A glutamate on a helix of the target, next to a lysine, lies between a nonpolar patch and a group of basic side chains. The target is a Spo0A (sporulation initiation factor) C-terminal domain-containing protein from a Lachnospiraceae bacterium, and the binder is a 93-residue minibinder. All structures and binding outcomes described here are computed rather than measured.

Target sequence: MEKNYVSELLIKIGINPSYRGYPFLVHIIHHAASDENGPFLTSKALYQNAAAHYHVSPDSIQHSIRTILDTYWGQNNGKYFCNVTGYPNAGPLPPKEFIAVLSDYLRRNPG

Starting binder sequence: MTEEERKAKMLKRLRVNSRIASAKFKKLKALIDEVEAQGAGKMSEKQRQAIRFYALRLQIYLDIIEYIAAGNDDEDDDEEDEPLAEKLEAEAQ

Computed backbone of the complex, before any changes:
């Protein structure tokens, strides 16, 4: 699975690619979806991997992801998320749920 | 940190994640009850996907509980989990 495919999905659900943390989110979801151990990776492990890859702190990764998702849910009632994924509108998903749900979706819908 | 403090922190993390899992399970059960009431042969694809969606979200917190109970006390707890548990419980009232 290509990172570009993950990025296309995120754009379709309405994630703003202009945020500094956007590449971090793409990397994390791609890692969780592509790794054979992905379903067993903790949020901490995913943040640490991205931190090592981008040479920033894990806290910086976590903060950047939270900023993107808080903004997304603050501006979006979930309709694009639901339309693209087929999942019900359950309101805002916290980062760990967002990452896990989309990585599962990508695993079942590889490009 | 003392052993007692470590165990108290572990118990708090277990309780918070259990409260979130309980809320997710209640939603999952409500969806299954709805399908049962309408008749199993009338289950829609949308209902099936909703059941999978809540089951997946529930499993996240069960995995965290197992991870903690296995003796792993790394910093994977999220400061927002307690407020989330409180919000979900309030919404269930």
């Amino acid at each position: 699975m290509e990172k570009n495919y993950v990025s296309e999905l995120l754009i379709k659900i309405g994630i703003n690619p202009s945020y500094r943390g956007y590449p971090f989110l793409v990397h994390i979801i791609h890692h969780a979806a592509s790794d054979e151990n992905g379903p067993f990776l903790t949020s901490k492990a995913l943040y640490q991997n991205a931190a090592a890859h981008y040479h920033v702190s894990p806290d910086s990764i976590q903060h950047s992801i939270r900023t993107i998702l808080d903004t997304y849910w603050g501006q979006n009632n979930g309709k694009y998320f639901c339309n693209v994924t087929g999942y019900p509108n359950a309101g805002p998903l916290p980062p760990k749920e967002f990452i896990a749900v989309l990585s599962d979706y990508l695993r079942r819908n590889p490009g | 940190m003392t052993e007692e403090e470590r165990k108290a922190k572990m118990l708090k993390r277990l309780r918070v994640n259990s409260r979130i899992a309980s809320a997710k399970f209640k939603k999952l059960k409500a969806l299954i009850d709805e399908v049962e009431a309408q008749g199993a042969g009338k289950m829609s694809e949308k209902q099936r996907q909703a059941i999978r969606f809540y089951a997946l979200r529930l499993q996240i917190y069960l995995d965290i509980i197992e991870y903690i109970a296995a003796g792993n006390d790394d910093e994977d707890d999220d400061e927002e989990d307690e407020p989330l548990a409180e919000k979900l419980e309030a919404e269930a009232q």

The glutamate is target Glu97. The binder's second helix lies across it and the nonpolar patch around target Tyr87 and Val101, while an acidic loop and the third helix face target Lys44, Arg66 and Lys96. Each trial alters the running best, initially the starting design, and is compared with it.

Trial 1 combines Arg52Gln, Tyr67Trp, Asp76Phe and Asp78Lys. Binder Arg52 forms a salt bridge with target Asp104 but lies against the like-charged Arg108. Binder Tyr67 touches target Thr42, Asp76 hydrogen-bonds to the backbone of target Lys44, and Asp78 grazes target Arg66 and Lys96. Predicted affinity is essentially unchanged. Gln52 hydrogen-bonds to target Arg108, Trp67 keeps the old contact, Phe76 rests on target Lys44, Tyr47, Pro58 and Gln62, and Lys78 has no stable partner. Gains and losses may cancel.

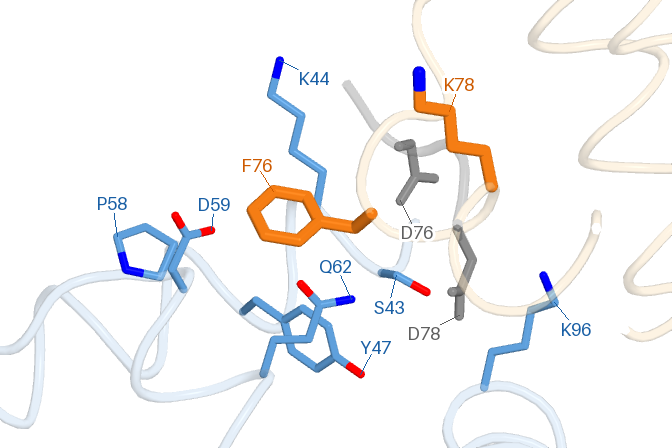
Asp76Phe and Asp78Lys with target Lys44, Tyr47, Gln62 and Lys96, showing old side chains in gray, new ones in orange and target residues in blue. In every panel, a dashed line is a polar contact in that particular model; the text follows the consensus of the predictions, so the two can differ.

Trial 2 introduces Lys24Asn, Ala50Leu, Tyr54Leu and Arg57Ala. Binder Lys24, in the first helix, and Arg57, in the second, both form salt bridges with target Glu97, and Arg57 also touches target Val101. Ala50 and Tyr54 contact target Pro88 and, faintly, Ala90. The set is computed to be strongly unfavorable. No reliable binding arrangement emerges, possibly because the glutamate loses both positive partners.

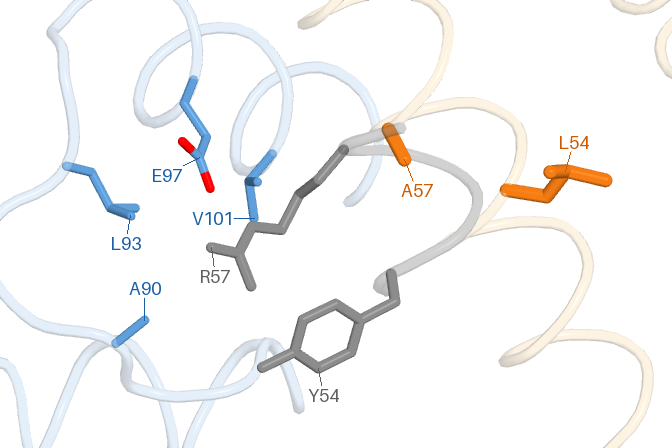
Arg57Ala and Tyr54Leu with target Ala90, Leu93, Glu97 and Val101.

Trial 3 makes Arg52Leu, Phe53Ile, Asp76Asn and Glu80Leu. Binder Phe53 covers target Tyr87, Pro88, Ala90, Leu93 and Val101, while Arg52, Asp76 and Glu80 make polar contacts with target Asp104, Lys44 and Arg66, respectively. The variant is a much poorer predicted binder. It shifts position, Ile53 reaches only target Tyr87, and the salt bridges from binder positions 52, 80 and 81 disappear. Reduced packing and lost charge pairing may both contribute.

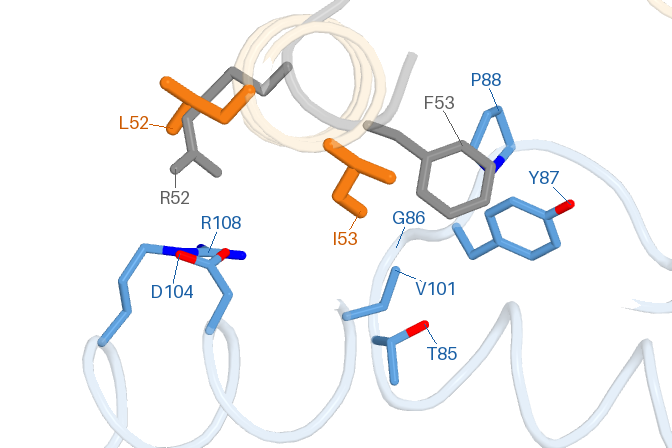
Phe53Ile and Arg52Leu with target Tyr87, Val101, Asp104 and Arg108.

Trial 4, Glu80Asp, shortens the third-helix residue that pairs with target Arg66. The change is computed to be neutral. Asp80 keeps the salt bridge, suggesting that either acid is long enough.

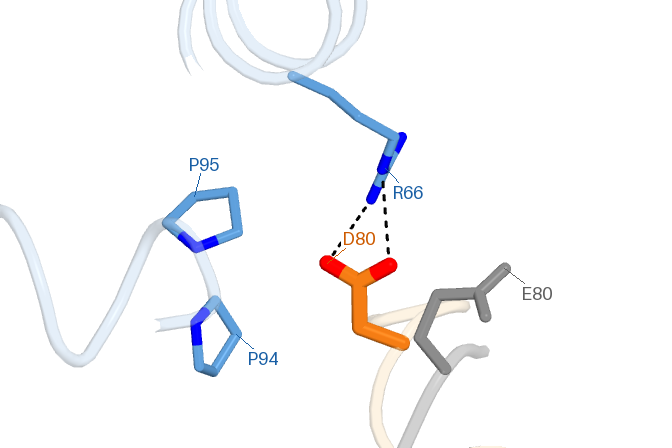
Glu80Asp with target Arg66, Pro94 and Pro95.

Trial 5 joins Lys46Glu, Arg52Met, Phe53His and Tyr67His. Binder Lys46 has no lasting contact, whereas Arg52, Phe53 and Tyr67 meet target Asp104, the nonpolar patch and target Thr42, respectively. Predicted affinity is lower. Glu46 and Met52 only brush the target, and His67 stays on target Thr42. His53 retains just target Tyr87, so a smaller, more polar ring may cover the patch poorly, although its effect is not isolated.

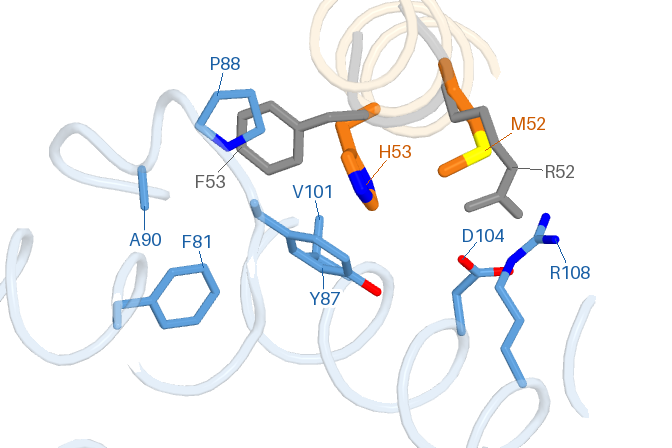
Phe53His and Arg52Met with target Tyr87, Val101, Asp104 and Arg108.

Trial 6 tests Phe53Leu, replacing the ring that spans the nonpolar patch. The variant is a comparable predicted binder. Leu53 still reaches target Tyr87, Ala90 and Val101, so an aromatic ring appears optional. The salt bridge from binder Arg52 to target Asp104 also disappears, without evident cost.

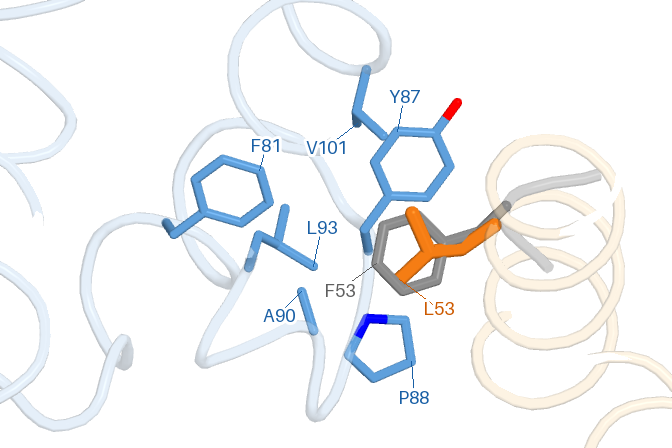
Phe53Leu with target Tyr87, Ala90, Leu93 and Val101.

Trial 7, Glu75Tyr, alters a binder loop residue that skims target Lys44. Predicted affinity stays about level. Tyr75 hydrogen-bonds to target Lys96, but such a bond from a loop may offer little advantage over contact with water.

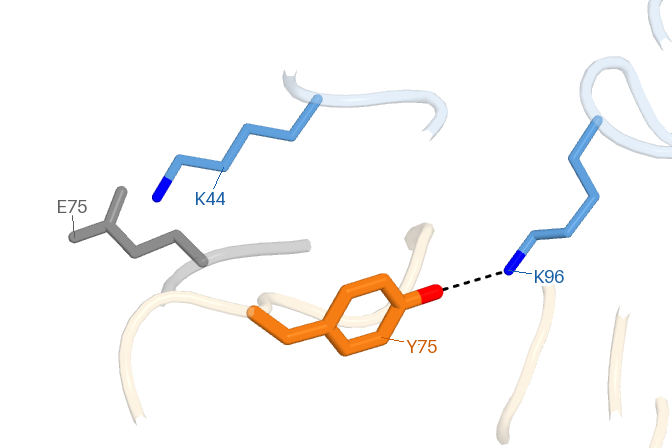
Glu75Tyr with target Lys44 and Lys96.

In trial 8, Arg57Trp replaces the arginine that pairs with target Glu97 and lies against target Val101. This substitution is computed to be highly unfavorable. Trp57 touches target Tyr87, Leu93, Glu97 and Val101 but cannot form a salt bridge. Binder Ala50 also leaves target Pro88, and binder Phe53 leaves target Ala90 and Leu93, suggesting that bulk adds to the cost of the lost charge.

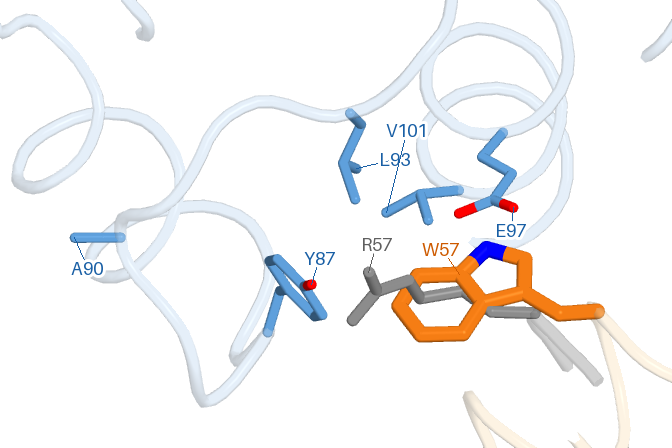
Arg57Trp with target Tyr87, Leu93, Glu97 and Val101.

Trial 9 comprises Tyr54Leu, Leu56Gln, Arg57Met and Leu84Gln. Binder Leu56 rests on target Asp104, and Arg57 pairs with target Glu97, while Tyr54 and Leu84 lightly touch target Ala90 and Glu97. Predicted affinity is far lower. The binder cannot be placed with confidence. Methionine offers length without charge, which is a plausible cause, but the other substitutions could contribute.

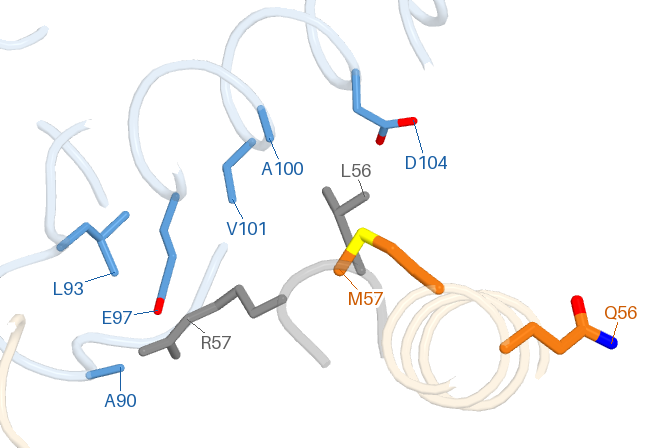
Arg57Met and Leu56Gln, overlaid on the earlier design's pose, with target Glu97, Val101 and Asp104.

Trial 10, Arg57Tyr, puts a phenol in place of the arginine paired with target Glu97. The result is a far poorer predicted binder. Tyr57 contacts target Tyr87, Glu97 and Val101, and binder Phe53 loses target Ala90. Every replacement tried at position 57 is uncharged, and the shared outcome suggests that packing cannot stand in for the salt bridge.

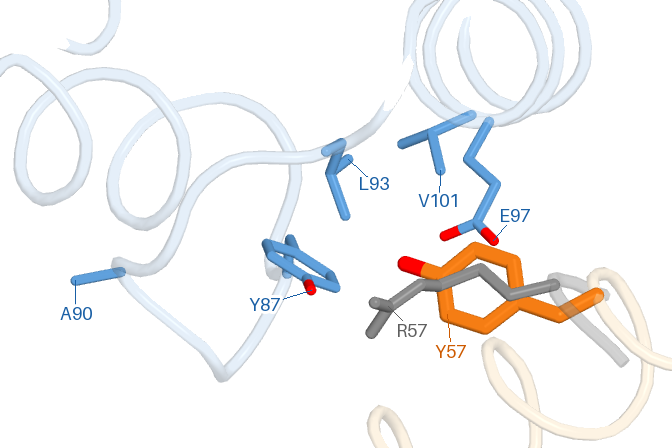
Arg57Tyr with target Tyr87, Ala90, Glu97 and Val101.

Trial 11 makes Leu56His, where the binder's leucine lies against target Asp104. Predicted affinity is much lower. His56 touches target Val101 as well as Asp104, but binder Arg57 stops packing against target Glu97. A rigid, polar ring may fit this space badly and disturb its neighbor.

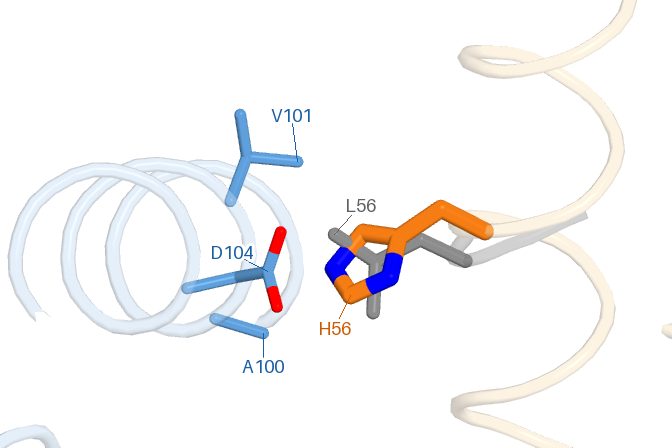
Leu56His with target Ala100, Val101 and Asp104.

Trial 12 brings together Arg52Tyr, Phe53Tyr, Ile60Asn and Glu75Tyr. Binder Arg52 meets target Asp104 and Arg108, Phe53 fills the nonpolar patch, Ile60 lies on target Lys96, Glu97 and Ala100, and Glu75 grazes target Lys44. The combination is computed to be very unfavorable. It yields no dependable model of the complex. Glu75Tyr is neutral alone, and added polarity at the packed positions 53 and 60 is one possible explanation.

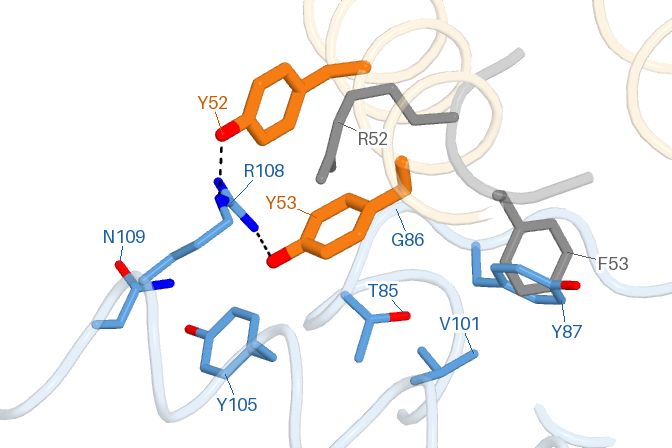
Phe53Tyr and Arg52Tyr with target Tyr87, Val101 and Arg108.

Trial 13 applies Arg52Tyr alone, replacing the arginine that pairs with target Asp104 beside target Arg108. The variant is a better predicted binder and becomes the running best. Tyr52 hydrogen-bonds to both of those residues and packs against them and target Tyr87, while binder Phe53 gains target Phe81. Tyrosine probably suits this mixed-charge site because its hydroxyl can donate and accept hydrogen bonds without repelling the arginine. Charge removal alone seems insufficient, since the sets containing glutamine, leucine or methionine here bring no gain.

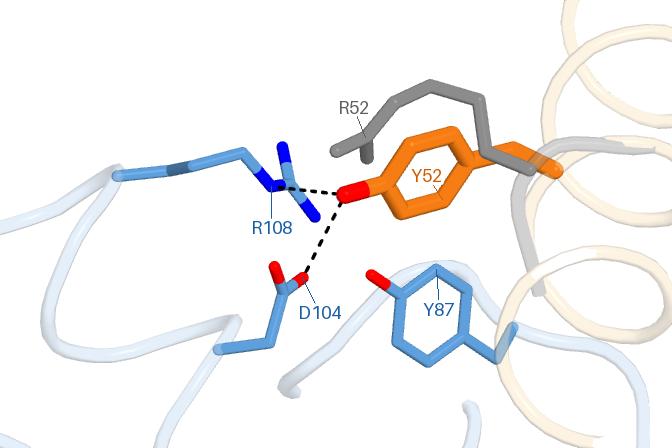
Arg52Tyr with target Tyr87, Asp104 and Arg108.

Trial 14 adds Tyr61Leu, Tyr67Met, Glu75Lys and Glu79Asp. Binder Tyr61 hydrogen-bonds to target Glu97 and lies against target Lys96, and Tyr67 touches target Thr42. In this running best, Glu75 hydrogen-bonds to target Thr42 and Glu79 pairs with target Arg66. Predicted affinity is markedly lower. No convincing pose is found. Losing the Tyr61 hydroxyl or bringing a lysine toward a basic surface could be responsible.

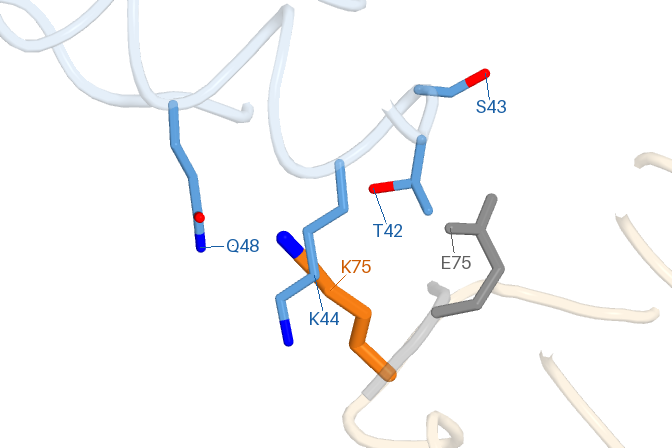
Glu75Lys, overlaid on the earlier design's pose, with target Thr42, Ser43 and Lys44.

Trial 15 consists of Tyr54Ile, Ile60Lys, Glu80Gln and Asp81Trp. Binder Tyr54 grazes target Ala90, Ile60 rests on target Lys96, Glu97 and Ala100, and Glu80 and Asp81 form salt bridges with target Arg66 and Lys96. These changes are computed to be strongly unfavorable. The binder's placement becomes uncertain, perhaps because acids are removed while a positive charge is added beside target Lys96.

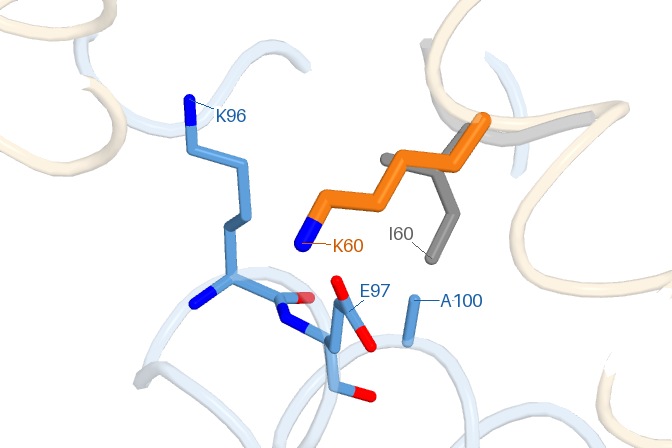
Ile60Lys, overlaid on the earlier design's pose, with target Lys96, Glu97 and Ala100.

Trial 16, Met10Glu, changes a first-helix residue with no persistent target contact. Predicted affinity hardly moves. Glu10 likewise stays clear of the target, which probably explains the indifference.

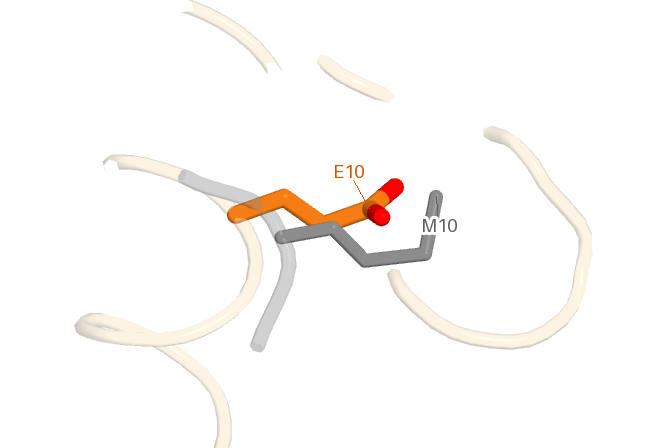
Met10Glu, with no target residue near enough to be drawn.

Trial 17 combines Lys24Tyr, Ile60Val, Glu75Asp and Asp76Leu. Binder Lys24 pairs with target Glu97, Ile60 contacts target Lys96, Glu97 and Ala100, Glu75 hydrogen-bonds to target Thr42, and Asp76 now only brushes target Lys44. Predicted affinity is higher, and this variant becomes the running best. Tyr24 packs against and hydrogen-bonds to target Glu97, Val60 keeps only target Lys96, and Asp75 and Leu76 make little contact. Binder Asp77 gains packing on target Tyr47 and a backbone hydrogen bond with target Lys96. The new ring or the resettled loop may help, but no single substitution can be credited.

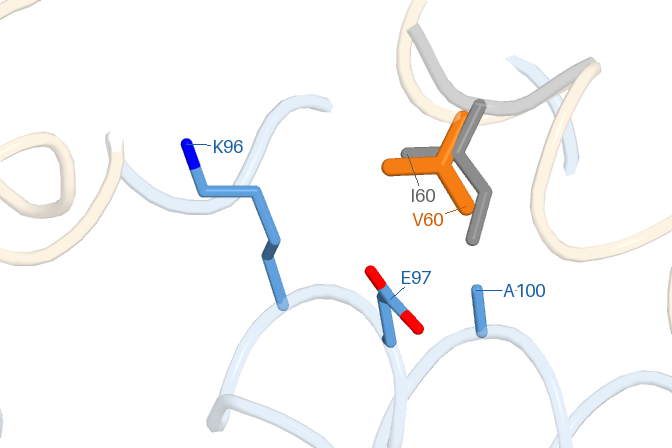
Ile60Val with target Lys96, Glu97 and Ala100.

Trial 18 introduces Leu76Tyr, Asp77Asn, Asp78Trp and Leu84Trp. Binder Asp77 contacts target Ser43, Tyr47 and Lys96, while Leu76, Asp78 and Leu84 lightly touch target Lys44, Lys96, and Pro94 with Glu97, respectively. The variant is a much poorer predicted binder. Tyr76 spreads over target Lys44, Tyr47, Gln48 and Pro58, and Trp84 hydrogen-bonds to target Glu97. However, Asn77 and Trp78 make only glancing contacts, and binder Ala50 leaves target Pro88. The added aromatic surface apparently cannot offset the loss of loop acids and their contacts.

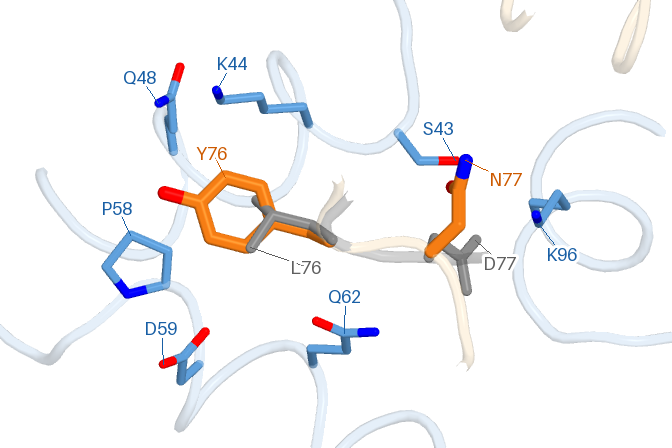
Asp77Asn and Leu76Tyr with target Ser43, Lys44, Gln62 and Lys96.

The overall best design is that of trial 17, carrying Lys24Tyr, Arg52Tyr, Ile60Val, Glu75Asp and Asp76Leu. Its interface is modelled with confidence, and its predicted affinity is far higher than that of the starting design.

Final binder sequence: MTEEERKAKMLKRLRVNSRIASAYFKKLKALIDEVEAQGAGKMSEKQRQAIYFYALRLQVYLDIIEYIAAGNDDDLDDEEDEPLAEKLEAEAQ

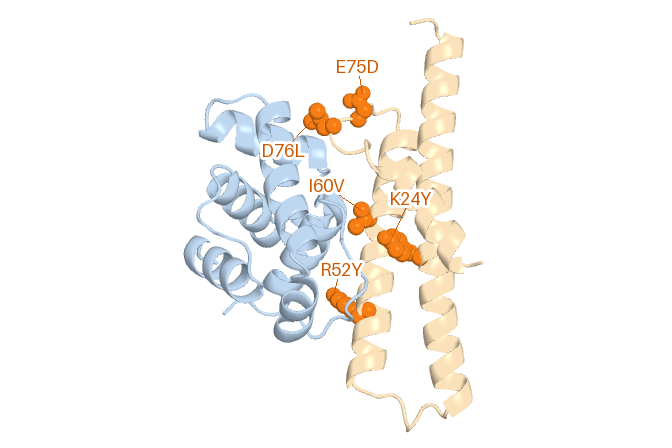
The final complex, with the target in pale blue, the binder in pale orange and side chains that differ from the start as orange spheres.

The predictions favor an interface centered on target Glu97, with binder Arg57 supplying the salt bridge and tyrosines at 24 and 61 adding hydrogen bonds. Tyrosine at binder position 52, linking target Asp104 and Arg108, is the only individually demonstrated gain in predicted affinity. The nonpolar patch is best served by phenylalanine or leucine at binder position 53, with leucine at 56 and a compact aliphatic residue at 60 nearby. Acids at binder positions 77, 80 and 81 appear to suit the surface around target Arg66 and Lys96, though their removal is tested only in combinations.

The predictions argue most directly against aromatic replacements for binder Arg57 and against histidine at 56. Less certainly, they discourage polar side chains at 53 and 60, replacing Tyr54, and stripping acids from the loop and third helix. Extra aromatic contacts do not by themselves raise predicted affinity against this target.